# Nanobody edits against the DNA mismatch repair protein MSH4

The target was the DNA mismatch repair protein MSH4 from rosids.

Target sequence: MEDDGRERSSFVIGLIENRAKEVGVAAFDLRLASLHLSQYIETSSSYQNTKTLLHFYDPMVIIVSPNKLAPDGMVGVSELVDRFYFAVKKVVMARSCFDDTKGAVLIKNLAAKEPSALGLDTYYKQYYLCLAAAAATIKWYFQT

Starting nanobody, numbered sequentially rather than by an antibody scheme: EVQLVESGGGLVQAGGSLRLSCVASGISVGGRVMAWYRQPPGNERDWVATIYSIGTNYADSVKGRFTVSRDNAKNTLYLQMNSLEPEDTATYYCWDDLKDIWGQGTLVTVSS

Co-folded model of the target and the binder:
């Protein structure tokens, strides 16, 4: 479905969720080539924090991993996108693309160029999902 | 490559204790959602315990007897099993949520 001339933002957003209802977000601004990272816990089934963030960035593309079929769980953010953001282009990338190790290298390289980045390595060791989302989102960017 | 390697299984009498280890490589265990599962002989794999950034959760059958923890410096996840019962006999697996990978398992046999 084409967008009839309505201008959309320049953001591409990667999302990944773990079983503890933690959501990792990487919002990449195609115009500025800037990367915004967030990780938070969803305290309700409504995913209110994720909805607020998606409203704020108004992305042109949402990148998610495939549904995870674990013994006890269903993927929440992918379904959220299907139900409430069906007009936004959804890209499904393999779970292996959500590679927090590669994301950490990416962020560490960026932090090495920033004088104010002291302690950033410790922060991102604790917040691995946004690193995974960053890896997938940046990989998508370089493929397109 | 990411790997999880379990150890510490063996034969133990009912009422005894064991501590299982899961050494990770290729990932840092700190802050991650990781879990222990077990597969009793001839049965399906059952969830045992989950650890996340702040807190833990346990299956009702092991609550109060099992404790999951991690040592970030050794990059190792632990399962301390106390007051073992014959029903705890199983192969125990370490699992990482994000990577969706399993270790090879370590066999625990609890004799009466």
């Amino acid at each position: 479905m084409e967008d009839d001339g309505r201008e959309r933002s320049s953001f591409v957003i990667g999302l990944i969720e773990n079983r503890a209802k933690e959501v990792g977000v990487a919002a990449f601004d195609l115009r500025l080539a800037s990367l915004h990272l967030s990780q938070y816990i969803e305290t309700s089934s409504s995913y209110q924090n994720t909805k607020t963030l998606l409203h704020f960035y108004d992305p042109m593309v949402i990148i998610v991993s495939p549904n995870k079929l674990a013994p006890d769980g269903m993927v929440g953010v992918s379904e959220l996108v299907d139900r409430f953001y069906f007009a936004v282009k959804k890209v499904v990338m393999a779970r292996s693309c959500f590679d927090d190790t590669k994301g950490a290298v990416l962020i560490k390289n960026l932090a090495a160029k920033e004088p104010s980045a002291l302690g950033l390595d410790t922060y991102y060791k604790q917040y691995y999902l946004c690193l995974a989302a960053a890896a997938a989102t940046i990989k998508w960017y370089f493929q397109t | 490559e990411v790997q999880l390697v379990e150890s510490g299984g063996g034969l133990v009498q009912a009422g005894g204790s064991l501590r299982l280890s899961c050494v990770a490589s290729g990932i840092s265990v700190g802050g991650r959602v990781m879990a222990w599962y077990r597969q009793p002989p001839g049965n399906e794999r059952d969830w045992v315990a989950t650890i996340y950034s702040i807190g833990t959760n346990y299956a009702d059958s092991v609550k109060g007897r099992f404790t999951v923890s991690r040592d970030n410096a050794k990059n190792t996840l632990y399962l301390q099993m106390n007051s073992l019962e014959p029903e705890d006999t199983a192969t125990y697996y370490c699992w990482d949520d994000l990577k969706d990978i399993w270790g090879q398992g370590t066999l625990v046999t609890v004799s009466s």

All structures and binding effects described here came from a predictive model, and none was measured in a laboratory.

## Round 1: R32G + L98F

Binder Arg32 in CDR1 formed a salt bridge with target Asp100 and lay against Tyr128. Binder Leu98 in CDR3 touched target Ile16, Asp100, Tyr128 and Ala132, with a backbone hydrogen bond to Arg95. Changing them to glycine and phenylalanine caused a large predicted loss, and the starting design remained the reference.

The model could not place the nanobody reliably. Removing the salt bridge was a plausible cause, although this round did not separate the edits.

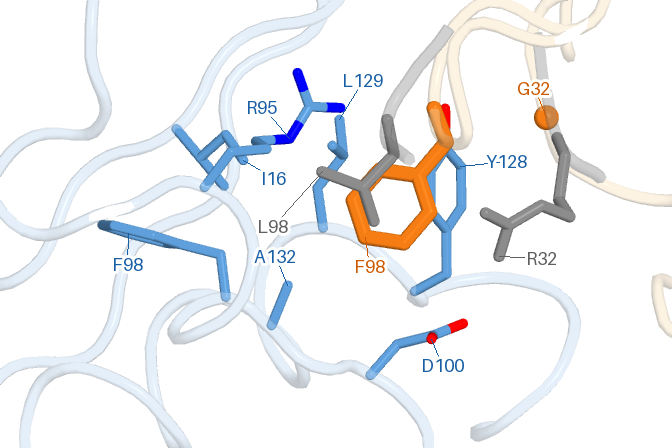
R32G + L98F near target Ile16, Asp100 and Tyr128, with old side chains gray, new ones orange and target residues blue. In every panel, a dashed line is a polar contact in that particular model; the description keeps to bonds found in a majority of the models.

## Round 2: K99R

Binder Lys99 in CDR3 formed salt bridges with target Asp99 and Asp100. With arginine there, predicted binding improved, and this design became the reference.

Arg99 kept both bridges, rested against target Asp99 and added a hydrogen bond to Thr101. Its broad guanidinium group probably reached more of this acidic patch than lysine's single amine could.

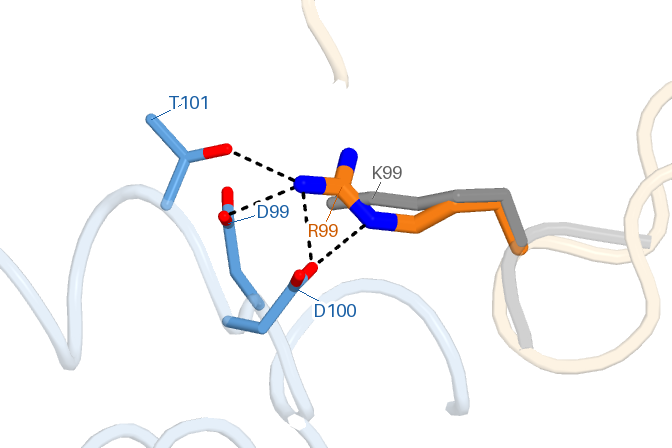
K99R beside target Asp99, Asp100 and Thr101.

## Round 3: L98F

Binder Leu98, seated among target Ile16, Asp100, Tyr128 and Ala132, was now edited alone. Predicted binding was essentially unchanged, and the edit was not kept.

The ring added packing against target Arg95 and Leu129, but the backbone hydrogen bond to Arg95 disappeared, as did the one between binder Val33 and target Tyr128. Gains and losses may have cancelled. This tolerance pointed to R32G as the likely problem in round 1.

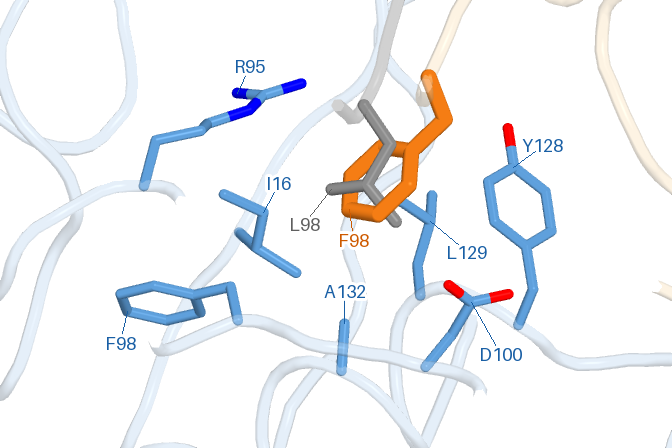
L98F among target Ile16, Arg95, Tyr128, Leu129 and Ala132.

## Round 4: Y52L

Binder Tyr52 in CDR2 rested against target Ala20. Leucine left computed binding about level, so the reference stood.

Leu52 made the same contact, suggesting that the alanine's small methyl group did not need an aromatic partner.

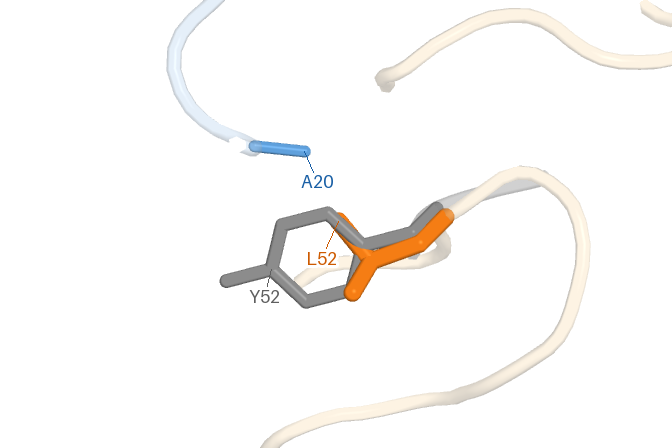
Y52L next to target Ala20.

## Round 5: D97Q

Binder Asp97 in CDR3 touched target Asn18 and formed salt bridges and hydrogen bonds with Arg19 and Lys68. Replacing it with glutamine sharply reduced predicted binding, and the edit was dropped.

Gln97 still touched target Asn18 and Arg19 and gained a backbone hydrogen bond to Arg95, but both salt bridges vanished. Binder Arg99 also lost its bond to target Thr101. A neutral amide was probably a poor substitute for a negative charge beside two basic residues.

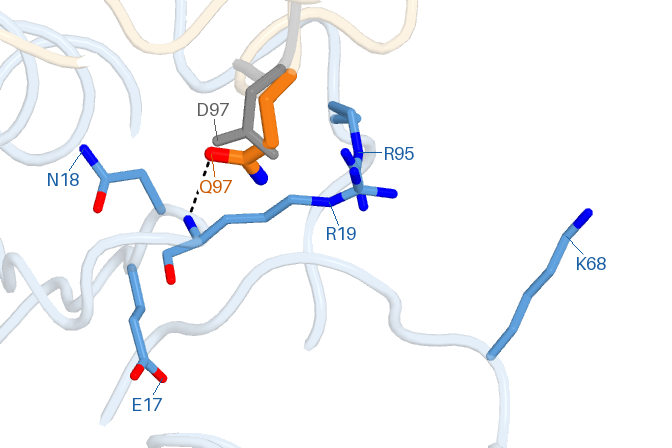
D97Q with target Asn18, Arg19, Lys68 and Arg95.

## Round 6: G30S

Binder Gly30 in CDR1 had no consistent contact with the target. Serine made no clear difference in silico and was not retained.

Ser30 only grazed target Lys125, apparently too lightly to matter.

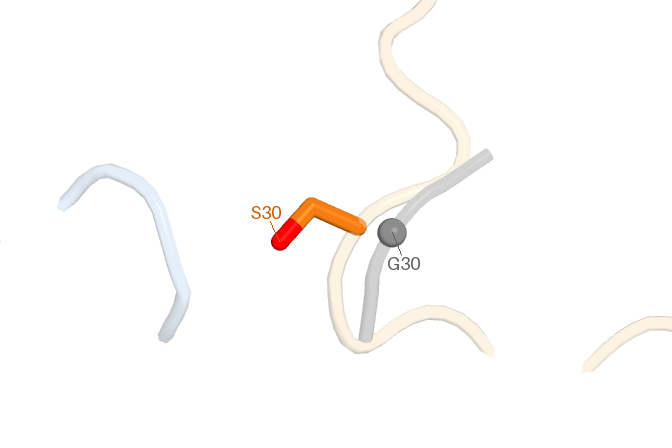
G30S, with no target residue near enough to be drawn.

## Round 7: Y52H + L98F

These edits replaced binder Tyr52, beside target Ala20, and binder Leu98, in the site around target Ile16 and Tyr128. Computed binding went down, and the reference stayed.

His52 still met target Ala20, while the new phenylalanine reached Arg95 and Leu129. Since L98F alone had been neutral, the loss implicated histidine or the combination. The contacts offered no clear mechanism.

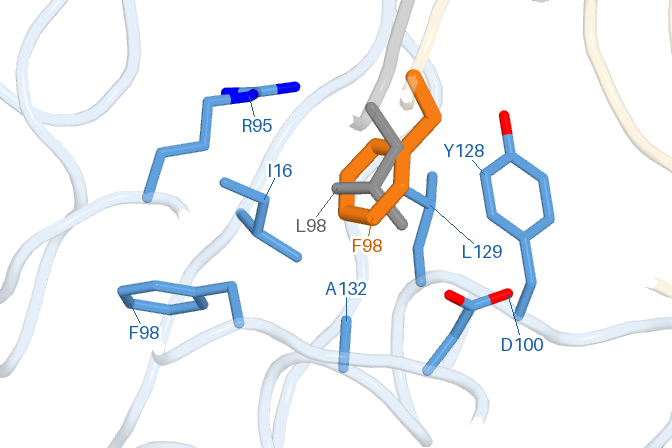
The L98F edit of this pair, with target Ile16, Arg95, Tyr128 and Leu129.

## Round 8: S53R + L98F

Binder Ser53 in CDR2 only brushed target Glu22, and binder Leu98 still lay against target Ile16, Asp100, Tyr128 and Ala132. The edited design outperformed the reference in silico, and both edits were carried forward.

Arg53 formed a salt bridge with target Glu22, lay against Tyr127 and hydrogen-bonded to Gln126, including its backbone. Binder Phe98 packed as in round 3. Comparison with that round attributed the gain to adding S53R, probably because the long cationic side chain spanned a gap that serine could not.

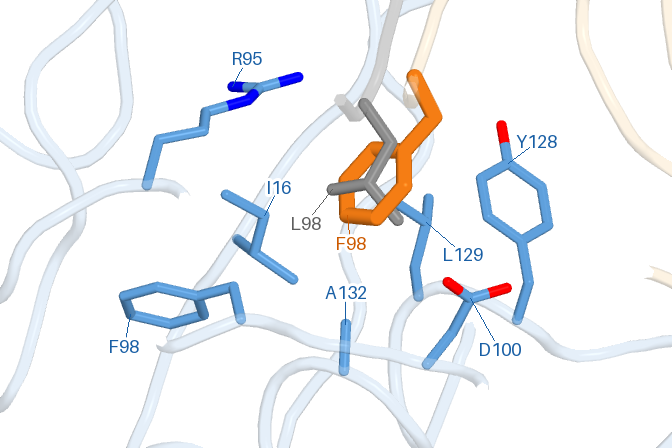
The L98F edit of this pair, surrounded by target Ile16, Arg95, Asp100, Tyr128 and Ala132.

## Round 9: G26D + S28E + G31S

In the binder's CDR1, Gly26 made a backbone hydrogen bond to target Thr101. Binder Ser28 lightly touched target Lys125, and binder Gly31 skimmed target Glu22, Gln126 and Tyr128. The triple edit was far less likely to bind, by the model, and was discarded.

Glu28 met target Lys125 without a salt bridge, and Ser31 contacted target Gln126 and Tyr128. However, Asp26 had no stable contact, and binder Arg53 lost its packing with target Tyr127. The glycines may have allowed a loop shape that side chains disturbed, but no edit was isolated.

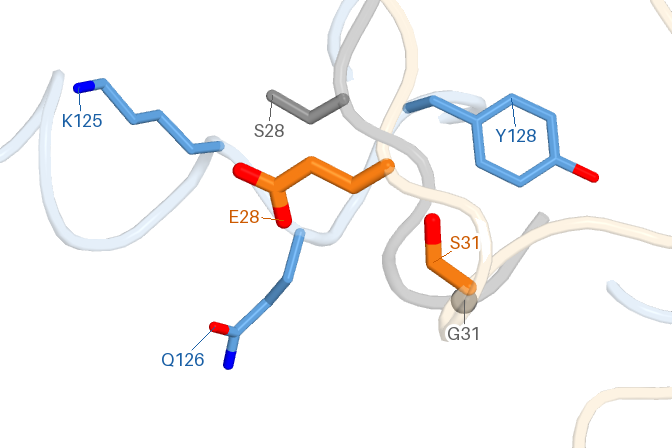
G31S and S28E near target Lys125, Gln126 and Tyr128.

## Round 10: G30S + Y52E + D97E

In the reference, binder Gly30 grazed target Gln126 and Tyr128, and binder Tyr52 touched target Ala20. Binder Asp97 had a salt bridge to target Arg19 and a backbone hydrogen bond to Lys68. Together the edits gave a predicted gain and formed the new reference.

Ser30 settled against target Gln126, and Glu52 kept the Ala20 contact. Glu97 lay along target Asn18 and Arg19 and hydrogen-bonded to the Arg19 backbone. Unlike glutamine, it preserved a negative charge near this basic patch, although it showed no salt bridge. The gain could not be assigned to any one edit.

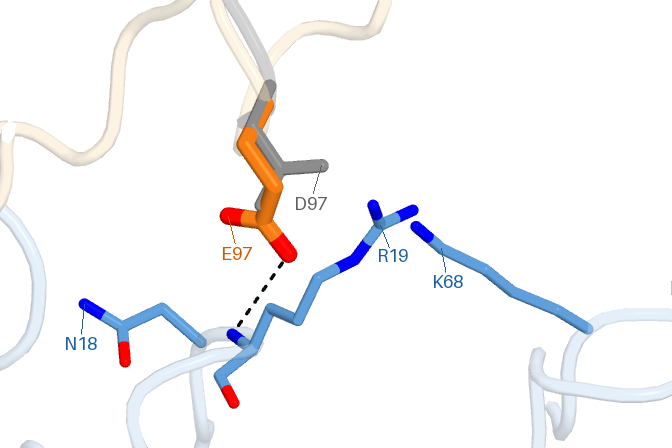
D97E beside target Asn18, Arg19 and Lys68.

## Round 11: S28L + R53K + R99E

Binder Ser28 had marginal contact with target Lys125. Binder Arg53 engaged target Glu22, Gln126 and Tyr127, while binder Arg99 held target Asp99, Asp100 and Thr101. Computed binding fell steeply after the edits, and none was kept.

No reliable binding arrangement emerged. Repulsion between Glu99 and the two target aspartates was a likely contributor, though the other edits may have added to the loss.

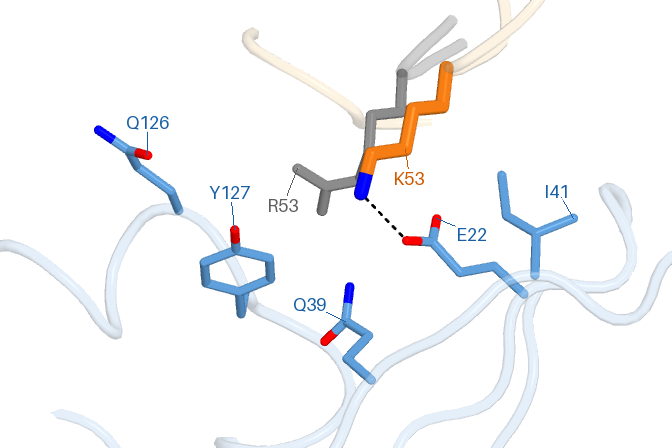
R53K with target Glu22, Gln39, Ile41, Gln126 and Tyr127.

## Round 12: S30Y + G31Y + E97Y

Tyrosines replaced binder Ser30 and Gly31, both near target Gln126, and binder Glu97, which lay against target Asn18 and Arg19. The design underperformed by a wide margin in silico, leaving the reference in place.

The modelled complex was too uncertain for contacts to be read. Crowding in CDR1 and removal of the charge at position 97 were both possible causes.

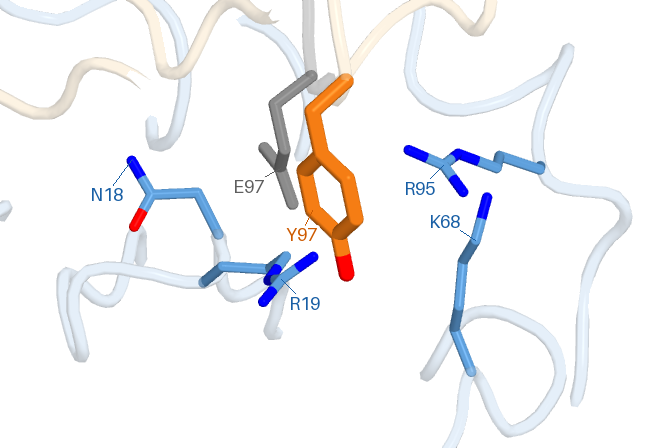
E97Y near target Asn18, Arg19, Lys68 and Arg95.

## Round 13: R53G + F98G

Binder Arg53 linked target Glu22, Gln126 and Tyr127, and binder Phe98 nestled among target Ile16, Arg95, Tyr128, Leu129 and Ala132. Converting both to glycine greatly reduced predicted binding, and the reference was retained.

Gly53 made no lasting contact, and Gly98 only brushed target Arg95. Binder Ser30 also lost its packing with target Gln126. The loss probably reflected the removal of a polar anchor and a hydrophobic one, in unknown proportions.

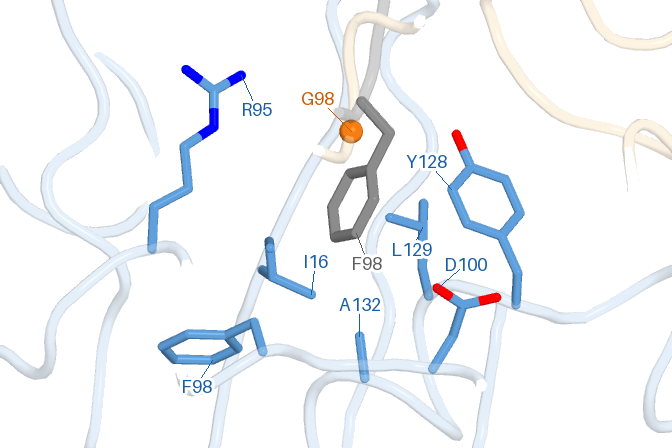
F98G amid target Ile16, Arg95, Tyr128, Leu129 and Ala132.

## Round 14: G31W + V33W + E52F

In CDR1, binder Gly31 skimmed target Glu22, Gln126 and Tyr128, and binder Val33 touched target Asn18. Binder Glu52 sat against target Ala20. Aromatic residues at all three positions brought a large predicted loss and were not adopted.

Trp31 touched target Gln126, Trp33 spread across target Asn18, Arg19 and Ala20, and Phe52 kept the Ala20 contact. Meanwhile, binder Arg53 lost a hydrogen bond to target Gln126 and its packing with Tyr127, and binder Ser30 lost its Gln126 contact. The bulky rings may have displaced more useful interactions than they added.

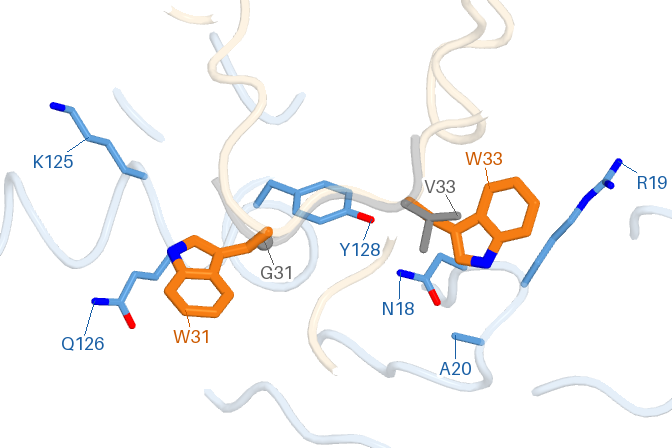
V33W and G31W with target Asn18, Arg19, Ala20, Gln126 and Tyr128.

## Round 15: S30G + I54L

Binder Ser30 rested against target Gln126, and binder Ile54 in CDR2 against target Ile41. With both edits, predicted binding was about the same, and the reference stood.

Leu54 preserved the Ile41 contact, Gly30 only grazed the target, and binder Phe98 lost its backbone hydrogen bond to target Arg95. Unless the edits offset each other, Ser30 had probably contributed little in round 10.

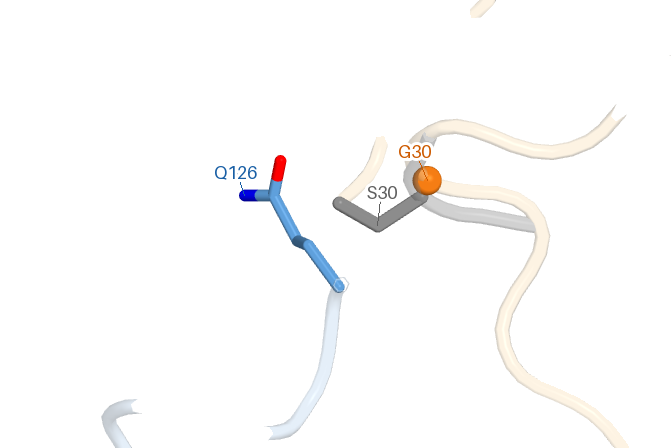
S30G beside target Gln126.

## Final design: G30S + Y52E + S53R + D97E + L98F + K99R

The best design was the reference set in round 10. By the model, it was far more likely to bind than the starting nanobody, and its interface was predicted with confidence.

Final sequence: EVQLVESGGGLVQAGGSLRLSCVASGISVSGRVMAWYRQPPGNERDWVATIERIGTNYADSVKGRFTVSRDNAKNTLYLQMNSLEPEDTATYYCWDEFRDIWGQGTLVTVSS

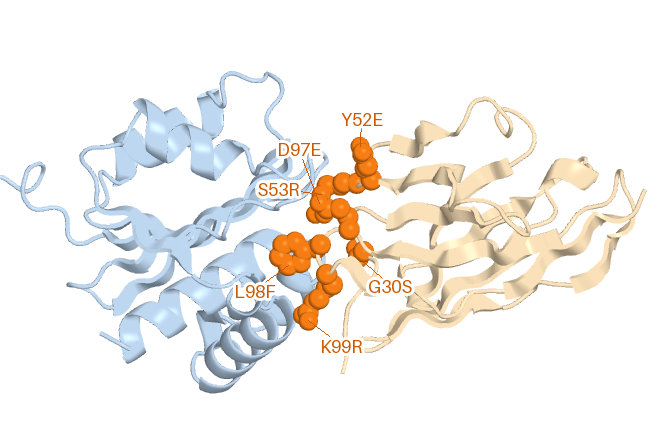
The final complex, with the target pale blue, the binder pale orange and side chains that differ from the start as orange spheres.

## What the predictions favored

The predictions favored charges matched to each patch of MSH4. Binder position 99 preferred arginine against target Asp99, Asp100 and Thr101, as did position 53 against target Glu22, Gln126 and Tyr127. Position 97 suited aspartate or glutamate near target Arg19, and position 98 suited leucine or phenylalanine against target Ile16, Tyr128 and Ala132. Binder Arg32, paired with target Asp100, also appeared worth preserving.

Other binder positions were more permissive: 30 accepted glycine or serine, 54 isoleucine or leucine, and 52 tyrosine, leucine or glutamate, though apparently not histidine. The clearest single change to avoid was neutralizing position 97. On the evidence of combined edits, the predictions also disfavored an acid at 99, glycine at 32, 53 or 98, replacement of Gly26 and Gly31, and bulky aromatics in CDR1.